# Interface edits in a nanobody designed against a DUF2132 domain-containing protein

Target, a DUF2132 domain-containing protein: MPEFRSKDPLHGVTLERILVELVEFYGWEELARRVNVRVFQHDPTVPSGLKFLRKTPWAREKVEQLYRHMLREHPR

Starting nanobody: QVQLVESGGGLVQAGDSLRLSCAASGLTFESYAMGWFRQAPGREREFVASITSRGFTRYGTDSVKGRFAISRDNAKNTMYLQMNSLKPEDTAVYYCAAREIFSPSSKYQYWGQGTQVTVSS

Predicted starting complex, target first:
């Protein structure tokens, strides 16, 4: 998987970590509404979601942008 | 057995502050997102705030955001809600809740018994 550059807020952050944190923050139901893909709607799991995202560039991009949104709008 | 126990509620005057605590046992705390909900008589249960295991916070309304602050101490298995500038409309039973981050359901699975907060004018 491509790694984010050092200036990118996602630098050094794996796709797995992004998905885990989004699922924790939104839950599967809200995540599925925000990223409208079947794998998040039907028996969702982190492994199945990762498998789909790794082979589906448009969905991965949506997930990454949602994570950037979360970091901006809901800081620690 | 998973147990969530709220404390810190009481009767206060408008403008006062309270700090609620939620002590969790019987779970791996770091595997749970934690939340506060409240319910006033005759109203639906309302989302107040949530916090992820990594500390990202979310608040239910703009009136709560800026007055309330959710936090957690993973070493103590405890979540907190600091409530400042309390108003009579904050009067409710406040519930602590926990949601397992890997569950396929986005619903909170475990709930405390609640602690009463009453704010008089």
């Amino acid at each position: 998987m491509p790694e984010f550059r050092s200036k990118d807020p996602l630098h050094g952050v794996t796709l797995e970590r992004i998905l885990v944190e989004l699922v924790e923050f939104y839950g599967w139901e809200e995540l599925a509404r925000r990223v409208n893909v079947r794998v998040f709607q039907h028996d969702p799991t982190v492994p199945s979601g990762l498998k789909f995202l790794r082979k589906t560039p448009w969905a991965r991009e949506k997930v990454e942008q949602l994570y950037r949104h979360m970091l901006r709008e809901h800081p620690r | 057995q998973v147990q969530l126990v709220e404390s810190g509620g009481g009767l206060v005057q408008a403008g006062d502050s309270l700090r609620l605590s939620c002590a969790a046992s019987g779970l791996t705390f770091e595997s749970y997102a934690m939340g506060w909900f409240r319910q006033a008589p005759g109203r639906e249960r309302e989302f107040v705030a949530s916090i992820t295991s990594r500390g990202f916070t979310r608040y239910g309304t703009d009136s709560v955001k800026g007055r309330f602050a959710i936090s957690r101490d993973n070493a103590k298995n405890t979540m907190y809600l600091q409530m400042n500038s309390l108003k009579p409309e904050d009067t409710a039973v406040y519930y602590c809740a926990a949601r397992e981050i890997f569950s396929p359901s986005s619903k909170y699975q475990y709930w405390g018994q609640g602690t009463q907060v009453t704010v008089s004018s």

The site is largely helical and mixes acidic target residues (Glu21, Glu24, Glu29, Glu30) with nonpolar and aromatic ones (Val20, Phe25, Tyr26, Val46). The nanobody meets it through its CDR2 and CDR3 loops. Numbering runs sequentially along each chain and follows no antibody scheme.

Every structure and every effect on binding comes from a computational assessment of the interface, not from measurement. Each design is built on and compared with the working design, the best so far.

## 1. R58L

When R58L is introduced, the predicted complex is far weaker. In CDR2, Arg58 lies against target Phe25 and Tyr26 and forms a salt bridge with target Glu30. Leucine leaves the binder without a reliable placement, plausibly because it lacks both reach and charge. Arg58 stays.

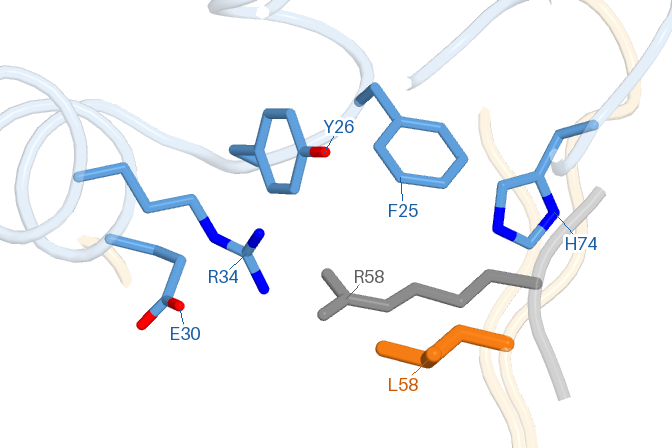
R58L, with the old side chain in gray, the new one in orange, and target Phe25, Tyr26, Glu30 and Arg34 in blue. Each close-up shows one of several predicted models, with close polar atoms joined by dashes; some don't hold up in repeat predictions, and the text doesn't count them.

## 2. I101V

According to the prediction, I101V makes the binder about as good at holding the target. Both side chains at this CDR3 position rest against target Glu24, suggesting that isoleucine's extra carbon adds little. New hydrogen bonds elsewhere bring no clear benefit, and Ile101 is retained.

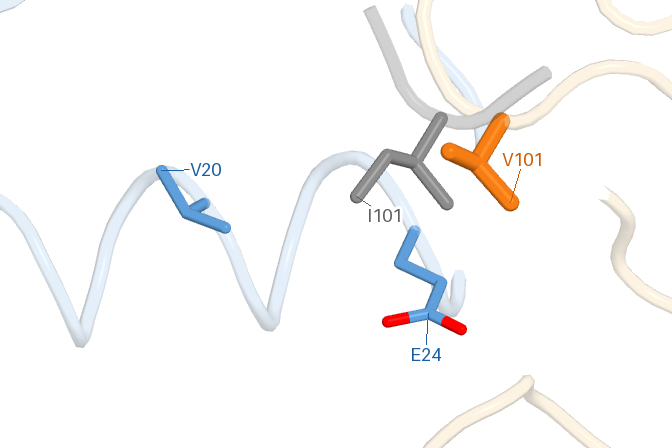
I101V beside target Val20 and Glu24.

## 3. S53T

As modelled, S53T leaves the binder's grip essentially unchanged. Threonine preserves this CDR2 residue's backbone and side-chain hydrogen bonds to target Glu24 and adds some packing there, apparently of little value. Ser53 remains.

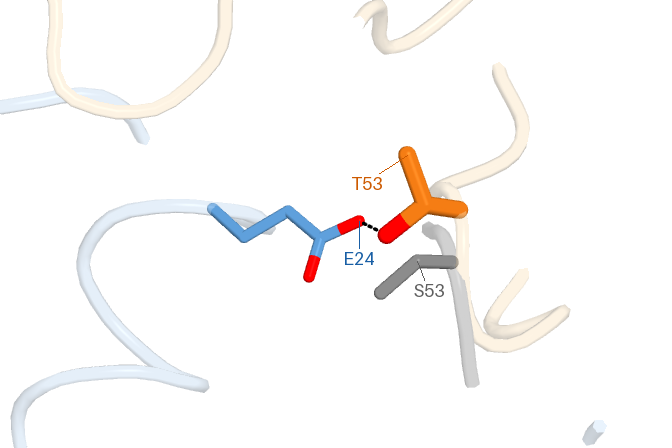
S53T beside target Glu24.

## 4. T52F

The T52F variant, set against the working design, is predicted to be a far weaker binder. Thr52 in CDR2 nestles against target Glu24 and Phe25, where a phenyl ring probably has too little room. No convincing complex emerges, and the edit is dropped.

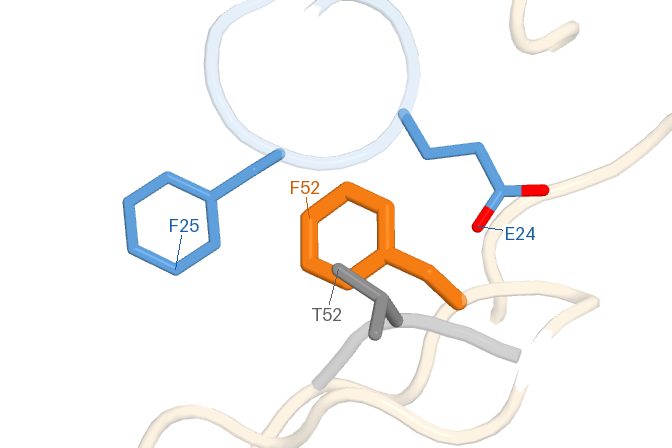
T52F with target Glu24 and Phe25.

## 5. S31R/T57P

When S31R/T57P is introduced, the computed complex is tighter. Position 31 in CDR1 makes no lasting target contact with either side chain. Position 57 in CDR2 grazes target His74 and its surroundings, and as proline also brushes target Arg76. These contacts hardly explain the gain. Proline may stiffen the loop, but neither edit is tested alone. Both enter the working design.

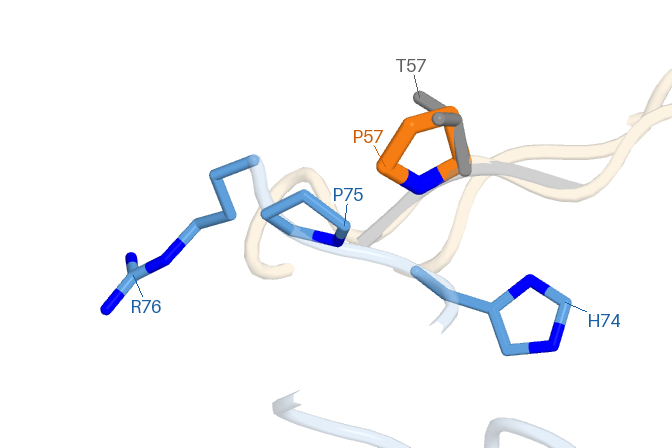
T57P near target His74, Pro75 and Arg76.

## 6. T52S/S106Q

According to the prediction, T52S/S106Q makes the binder far worse at holding the target. Serine removes a methyl group from the residue facing target Glu24 and Phe25, while glutamine lengthens a CDR3 residue that skims target Glu29. Either could account for the uncertain placement that results, and neither is kept.

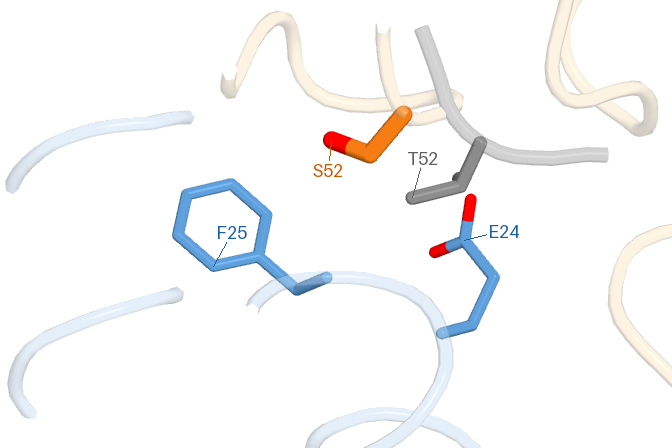
T52S with target Glu24 and Phe25.

## 7. R54Q/P57I

In the model, R54Q/P57I greatly loosens the binder's grip. Arg54 in CDR2 forms a salt bridge with target Glu21 and a backbone hydrogen bond with target Arg76, whereas neutral glutamine only brushes them. Binder Ile57 loses proline's light contact with target Pro75 and Arg76. The lost charge pair is a likely cause, though both edits may contribute. Both are discarded.

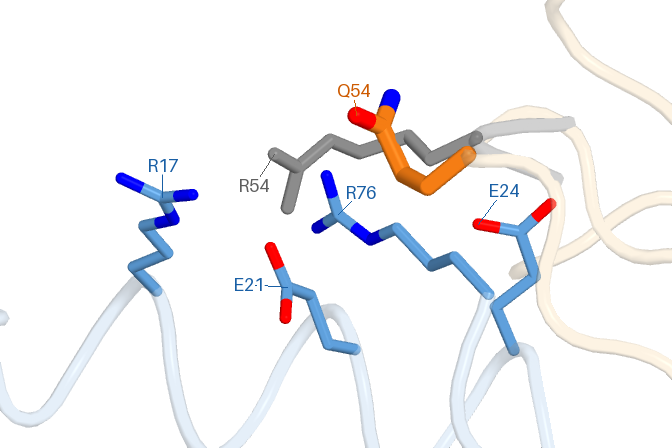
R54Q among target Arg17, Glu21, Glu24 and Arg76.

## 8. F56R

The F56R variant, set against the working design, is predicted to be a stronger binder. Phe56 in CDR2 lies against target Phe25, Leu71 and Arg76. Arginine still packs there, with target Met70 and His74 replacing Leu71, and adds a salt bridge to target Glu21 and a hydrogen bond to the His74 backbone.

Its long stem seems to stand in for the ring while its charged tip finds polar partners, despite the like charge of target Arg76 nearby. Binder Ser106 also gains a hydrogen bond to the backbone of target Glu29. F56R is carried forward.

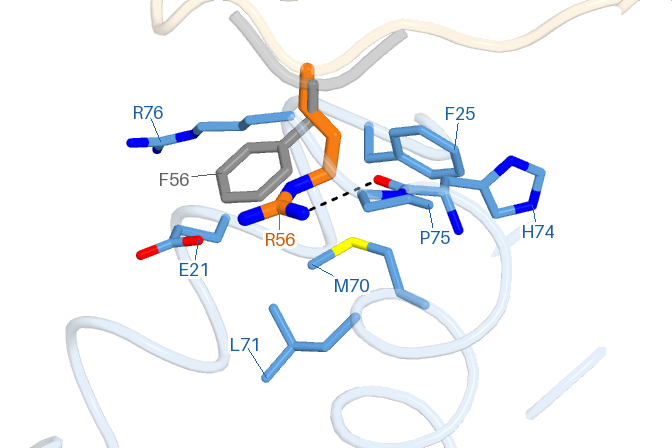
F56R among target Glu21, Phe25, Met70, Leu71, His74 and Arg76.

## 9. R54L/R56F

When R54L/R56F is introduced, the modelled complex is far weaker. Both arginines that pair with target Glu21 disappear, and the binder finds no settled orientation. Design 5 forms a defined complex and differs only in having Arg54, which points to R54L as the main problem. Both arginines stay.

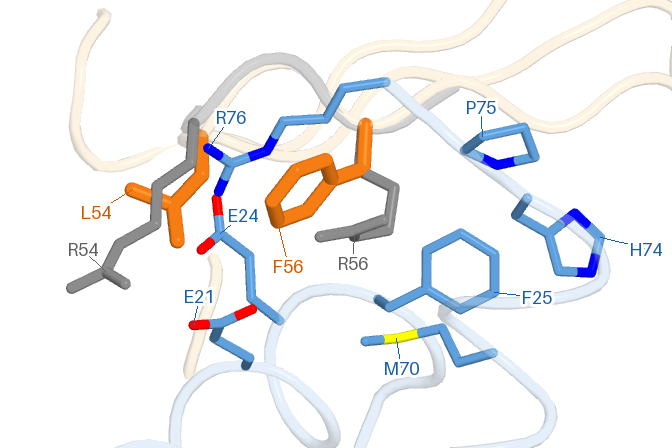
R54L/R56F overlaid on the earlier pose, with target Glu21, Glu24, Phe25 and Arg76.

## 10. R54W/R99E

According to the prediction, R54W/R99E makes the binder much worse at holding the target. Tryptophan cannot replace the salt bridge to target Glu21. In CDR3, Arg99 hydrogen-bonds to the backbone of target Glu24, and glutamate would instead bring negative charge toward an acidic surface. No dependable structure distinguishes these possible causes, and the pair is dropped.

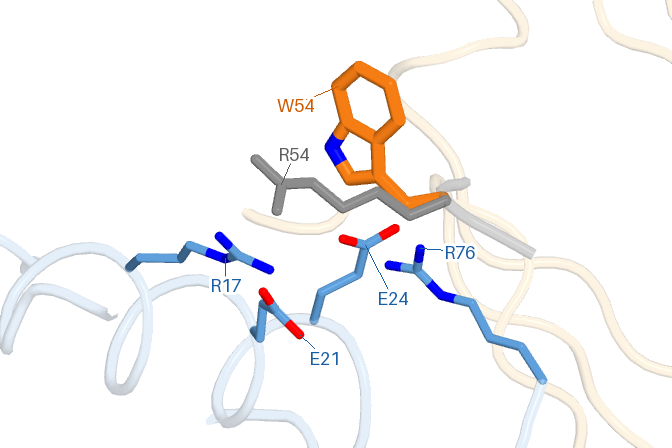
R54W overlaid on the earlier pose, with target Arg17, Glu21, Glu24 and Arg76.

## 11. F102P/P104D

As computed, F102P/P104D sharply weakens the binder's grip. Phe102 in CDR3 covers target Val20 and Val46, whereas proline makes no sustained contact. Binder Pro104 skims target Trp28, Glu29 and Pro44, and aspartate reaches only Trp28. Lost hydrophobic packing probably matters, although added negative charge or an altered loop shape could too. Neither edit is adopted.

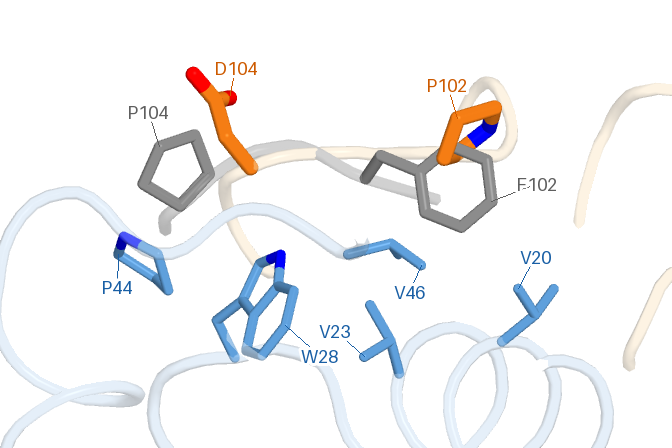
F102P/P104D with target Val20, Trp28, Pro44 and Val46.

## 12. P57I/S105H

The P57I/S105H variant, compared with the working design, is a weaker binder in the prediction. Binder Ile57 again loses touch with target Pro75 and Arg76, and His105 in CDR3 gives up serine's faint contact with target Glu29. Contacts gained by binder Arg99 and Ser106 apparently do not compensate. The edits' separate effects are unknown, and both are set aside.

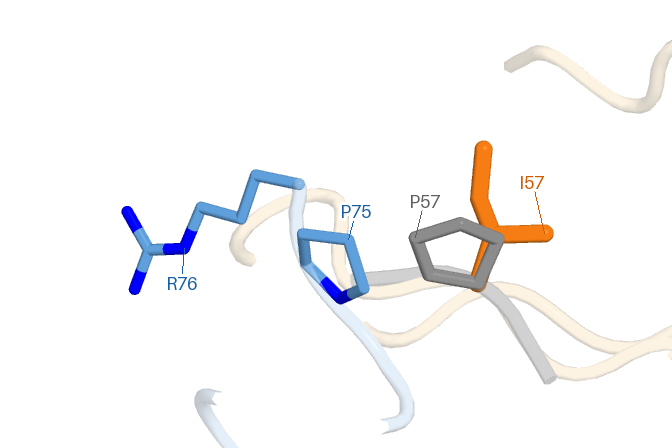
P57I near target Pro75 and Arg76.

## 13. P104T

When P104T is introduced, the predicted complex is about as tight as before. Threonine, like proline, only grazes target Trp28, Glu29 and Pro44, which suggests a peripheral position. Binder Ser106 loses its hydrogen bond to target Glu29 without evident cost. Pro104 remains.

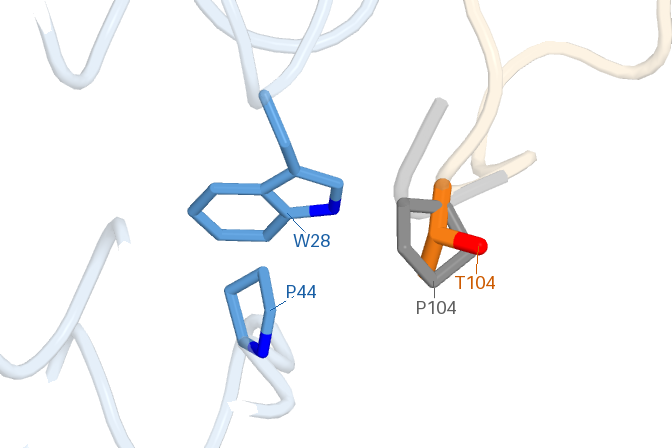
P104T beside target Trp28 and Pro44.

## 14. F102G/P104L

According to the prediction, F102G/P104L makes the binder far worse at holding the target. Glycine removes the ring that covers target Val20 and Val46, and both edits may make CDR3 more flexible. The binder's placement becomes unreliable. As in design 11, losing Phe102 is the suspected cause, but it is not isolated. The pair is discarded.

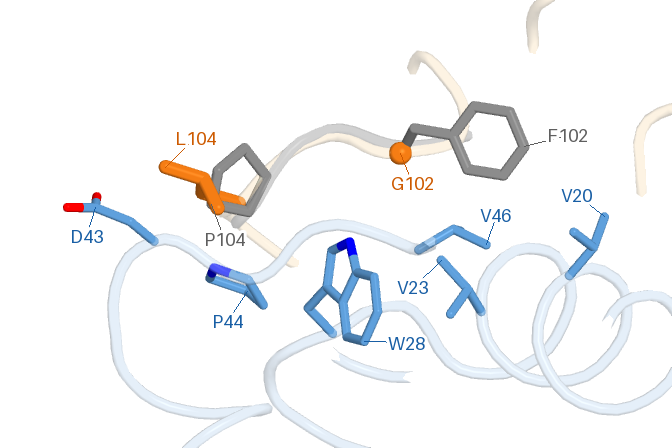
F102G/P104L overlaid on the earlier pose, with target Val20, Trp28, Pro44 and Val46.

## 15. T52K/S105G

In the model, T52K/S105G renders the binder's hold far looser, and no well-defined complex forms. Although its charge suits the site, lysine may not fit where binder Thr52 meets target Glu24 and Phe25. With larger and smaller replacements alike faring poorly, threonine's compact, branched shape may be what matters, though Gly105 could also unsettle CDR3. Neither edit is kept.

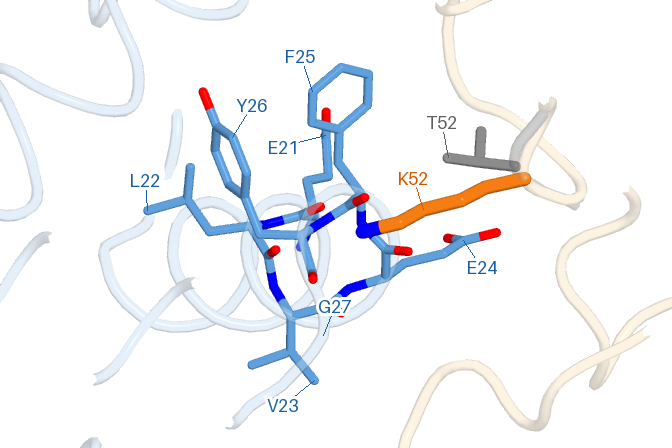
T52K overlaid on the earlier pose, with target Glu21 through Gly27.

## 16. S106N

The S106N variant, set against the working design, is predicted to bind more strongly. Ser106 in CDR3 rests on target Glu29 and hydrogen-bonds to its backbone. Asparagine bonds to the backbone of target Tyr26, Trp28 and Glu29 and lies against Gly27 and Glu29. Its amide, both donor and acceptor, appears well matched to this exposed main chain. S106N joins the working design.

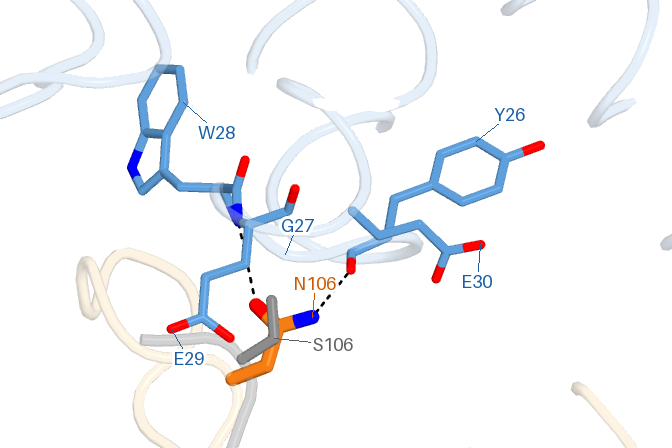
S106N with target Tyr26, Gly27, Trp28 and Glu29.

## 17. R58F

When R58F is introduced, the computed complex is far weaker, with no trustworthy arrangement of the partners. A ring might suit target Phe25 and Tyr26, but it cannot pair with target Glu30. Together with R58L, this suggests that hydrophobic packing alone is insufficient here. Arg58 stays.

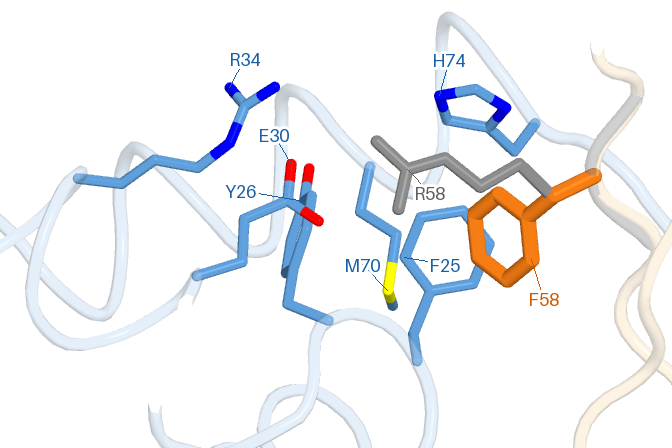
R58F overlaid on the earlier pose, with target Phe25, Tyr26, Glu30 and Arg34.

## 18. P57N

According to the prediction, P57N makes the binder worse at holding the target. Asparagine gains a backbone hydrogen bond to target His74, but binder Arg56 stops packing against that residue. Binder Arg54 switches from target Glu21 to Glu24, and binder Phe102 loses a backbone hydrogen bond to target Trp28. Proline, which is retained, may help by holding its neighbours in place.

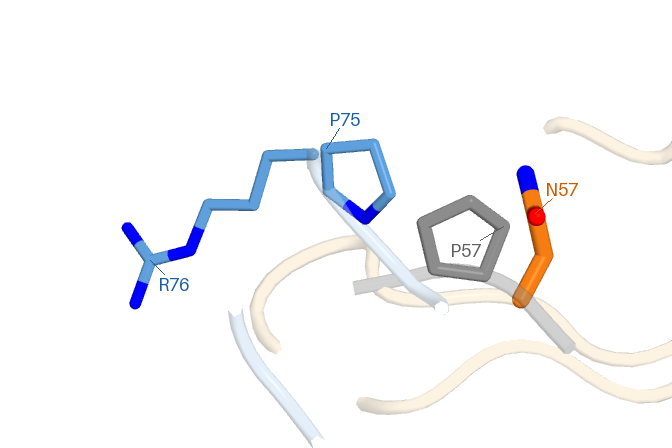
P57N near target Pro75 and Arg76.

## 19. S53K

As modelled, S53K leaves the binder's grip about the same. Lysine trades a backbone hydrogen bond to target Glu24 for packing against it. Binder Arg54 moves its salt bridge from target Glu21 to Glu24 and gains a backbone hydrogen bond to target Arg76, while binder Arg99 loses its bond to Glu24. The changes seem to balance, and Ser53 remains.

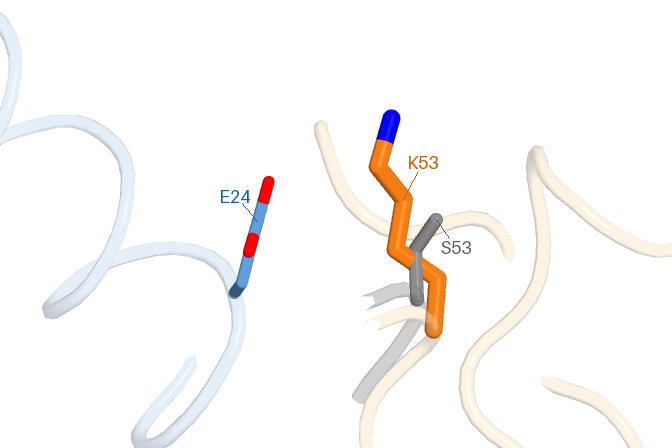
S53K beside target Glu24.

## The final design and what the target favors

The best design overall is design 16: QVQLVESGGGLVQAGDSLRLSCAASGLTFERYAMGWFRQAPGREREFVASITSRGRPRYGTDSVKGRFAISRDNAKNTMYLQMNSLKPEDTAVYYCAAREIFSPSNKYQYWGQGTQVTVSS

It carries S31R/F56R/T57P/S106N and is predicted to bind far better than the starting nanobody, with a confidently modelled interface.

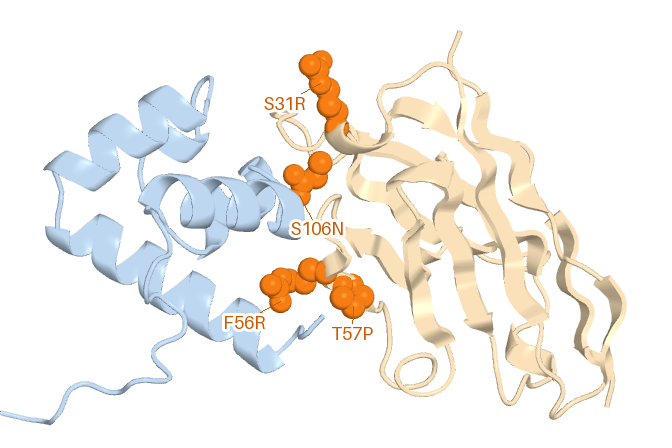
The final complex, with the target in pale blue, the binder in pale orange, and side chains that differ from the start as orange spheres.

The predictions favor a CDR2 that meets the target's acidic residues with arginines: Arg54 and Arg56 at target Glu21, and Arg58 at target Glu30, with the last two also packing against target Phe25. Within this loop they prefer compact threonine at 52 and rigid proline at 57.

In CDR3, they favor asparagine at 106 to hydrogen-bond with the target backbone. Paired edits also support keeping Phe102 over the target's valines and, less certainly, Arg99. Binder positions 53, 101 and 104 accept the single edits tried without clear gain, and any contribution from Arg31 is unresolved.

The predictions argue against hydrophobic replacements for the CDR2 arginines, bulk at 52 and removal of the ring at 102. Added acidic residues also look unpromising, although they appear only alongside other edits.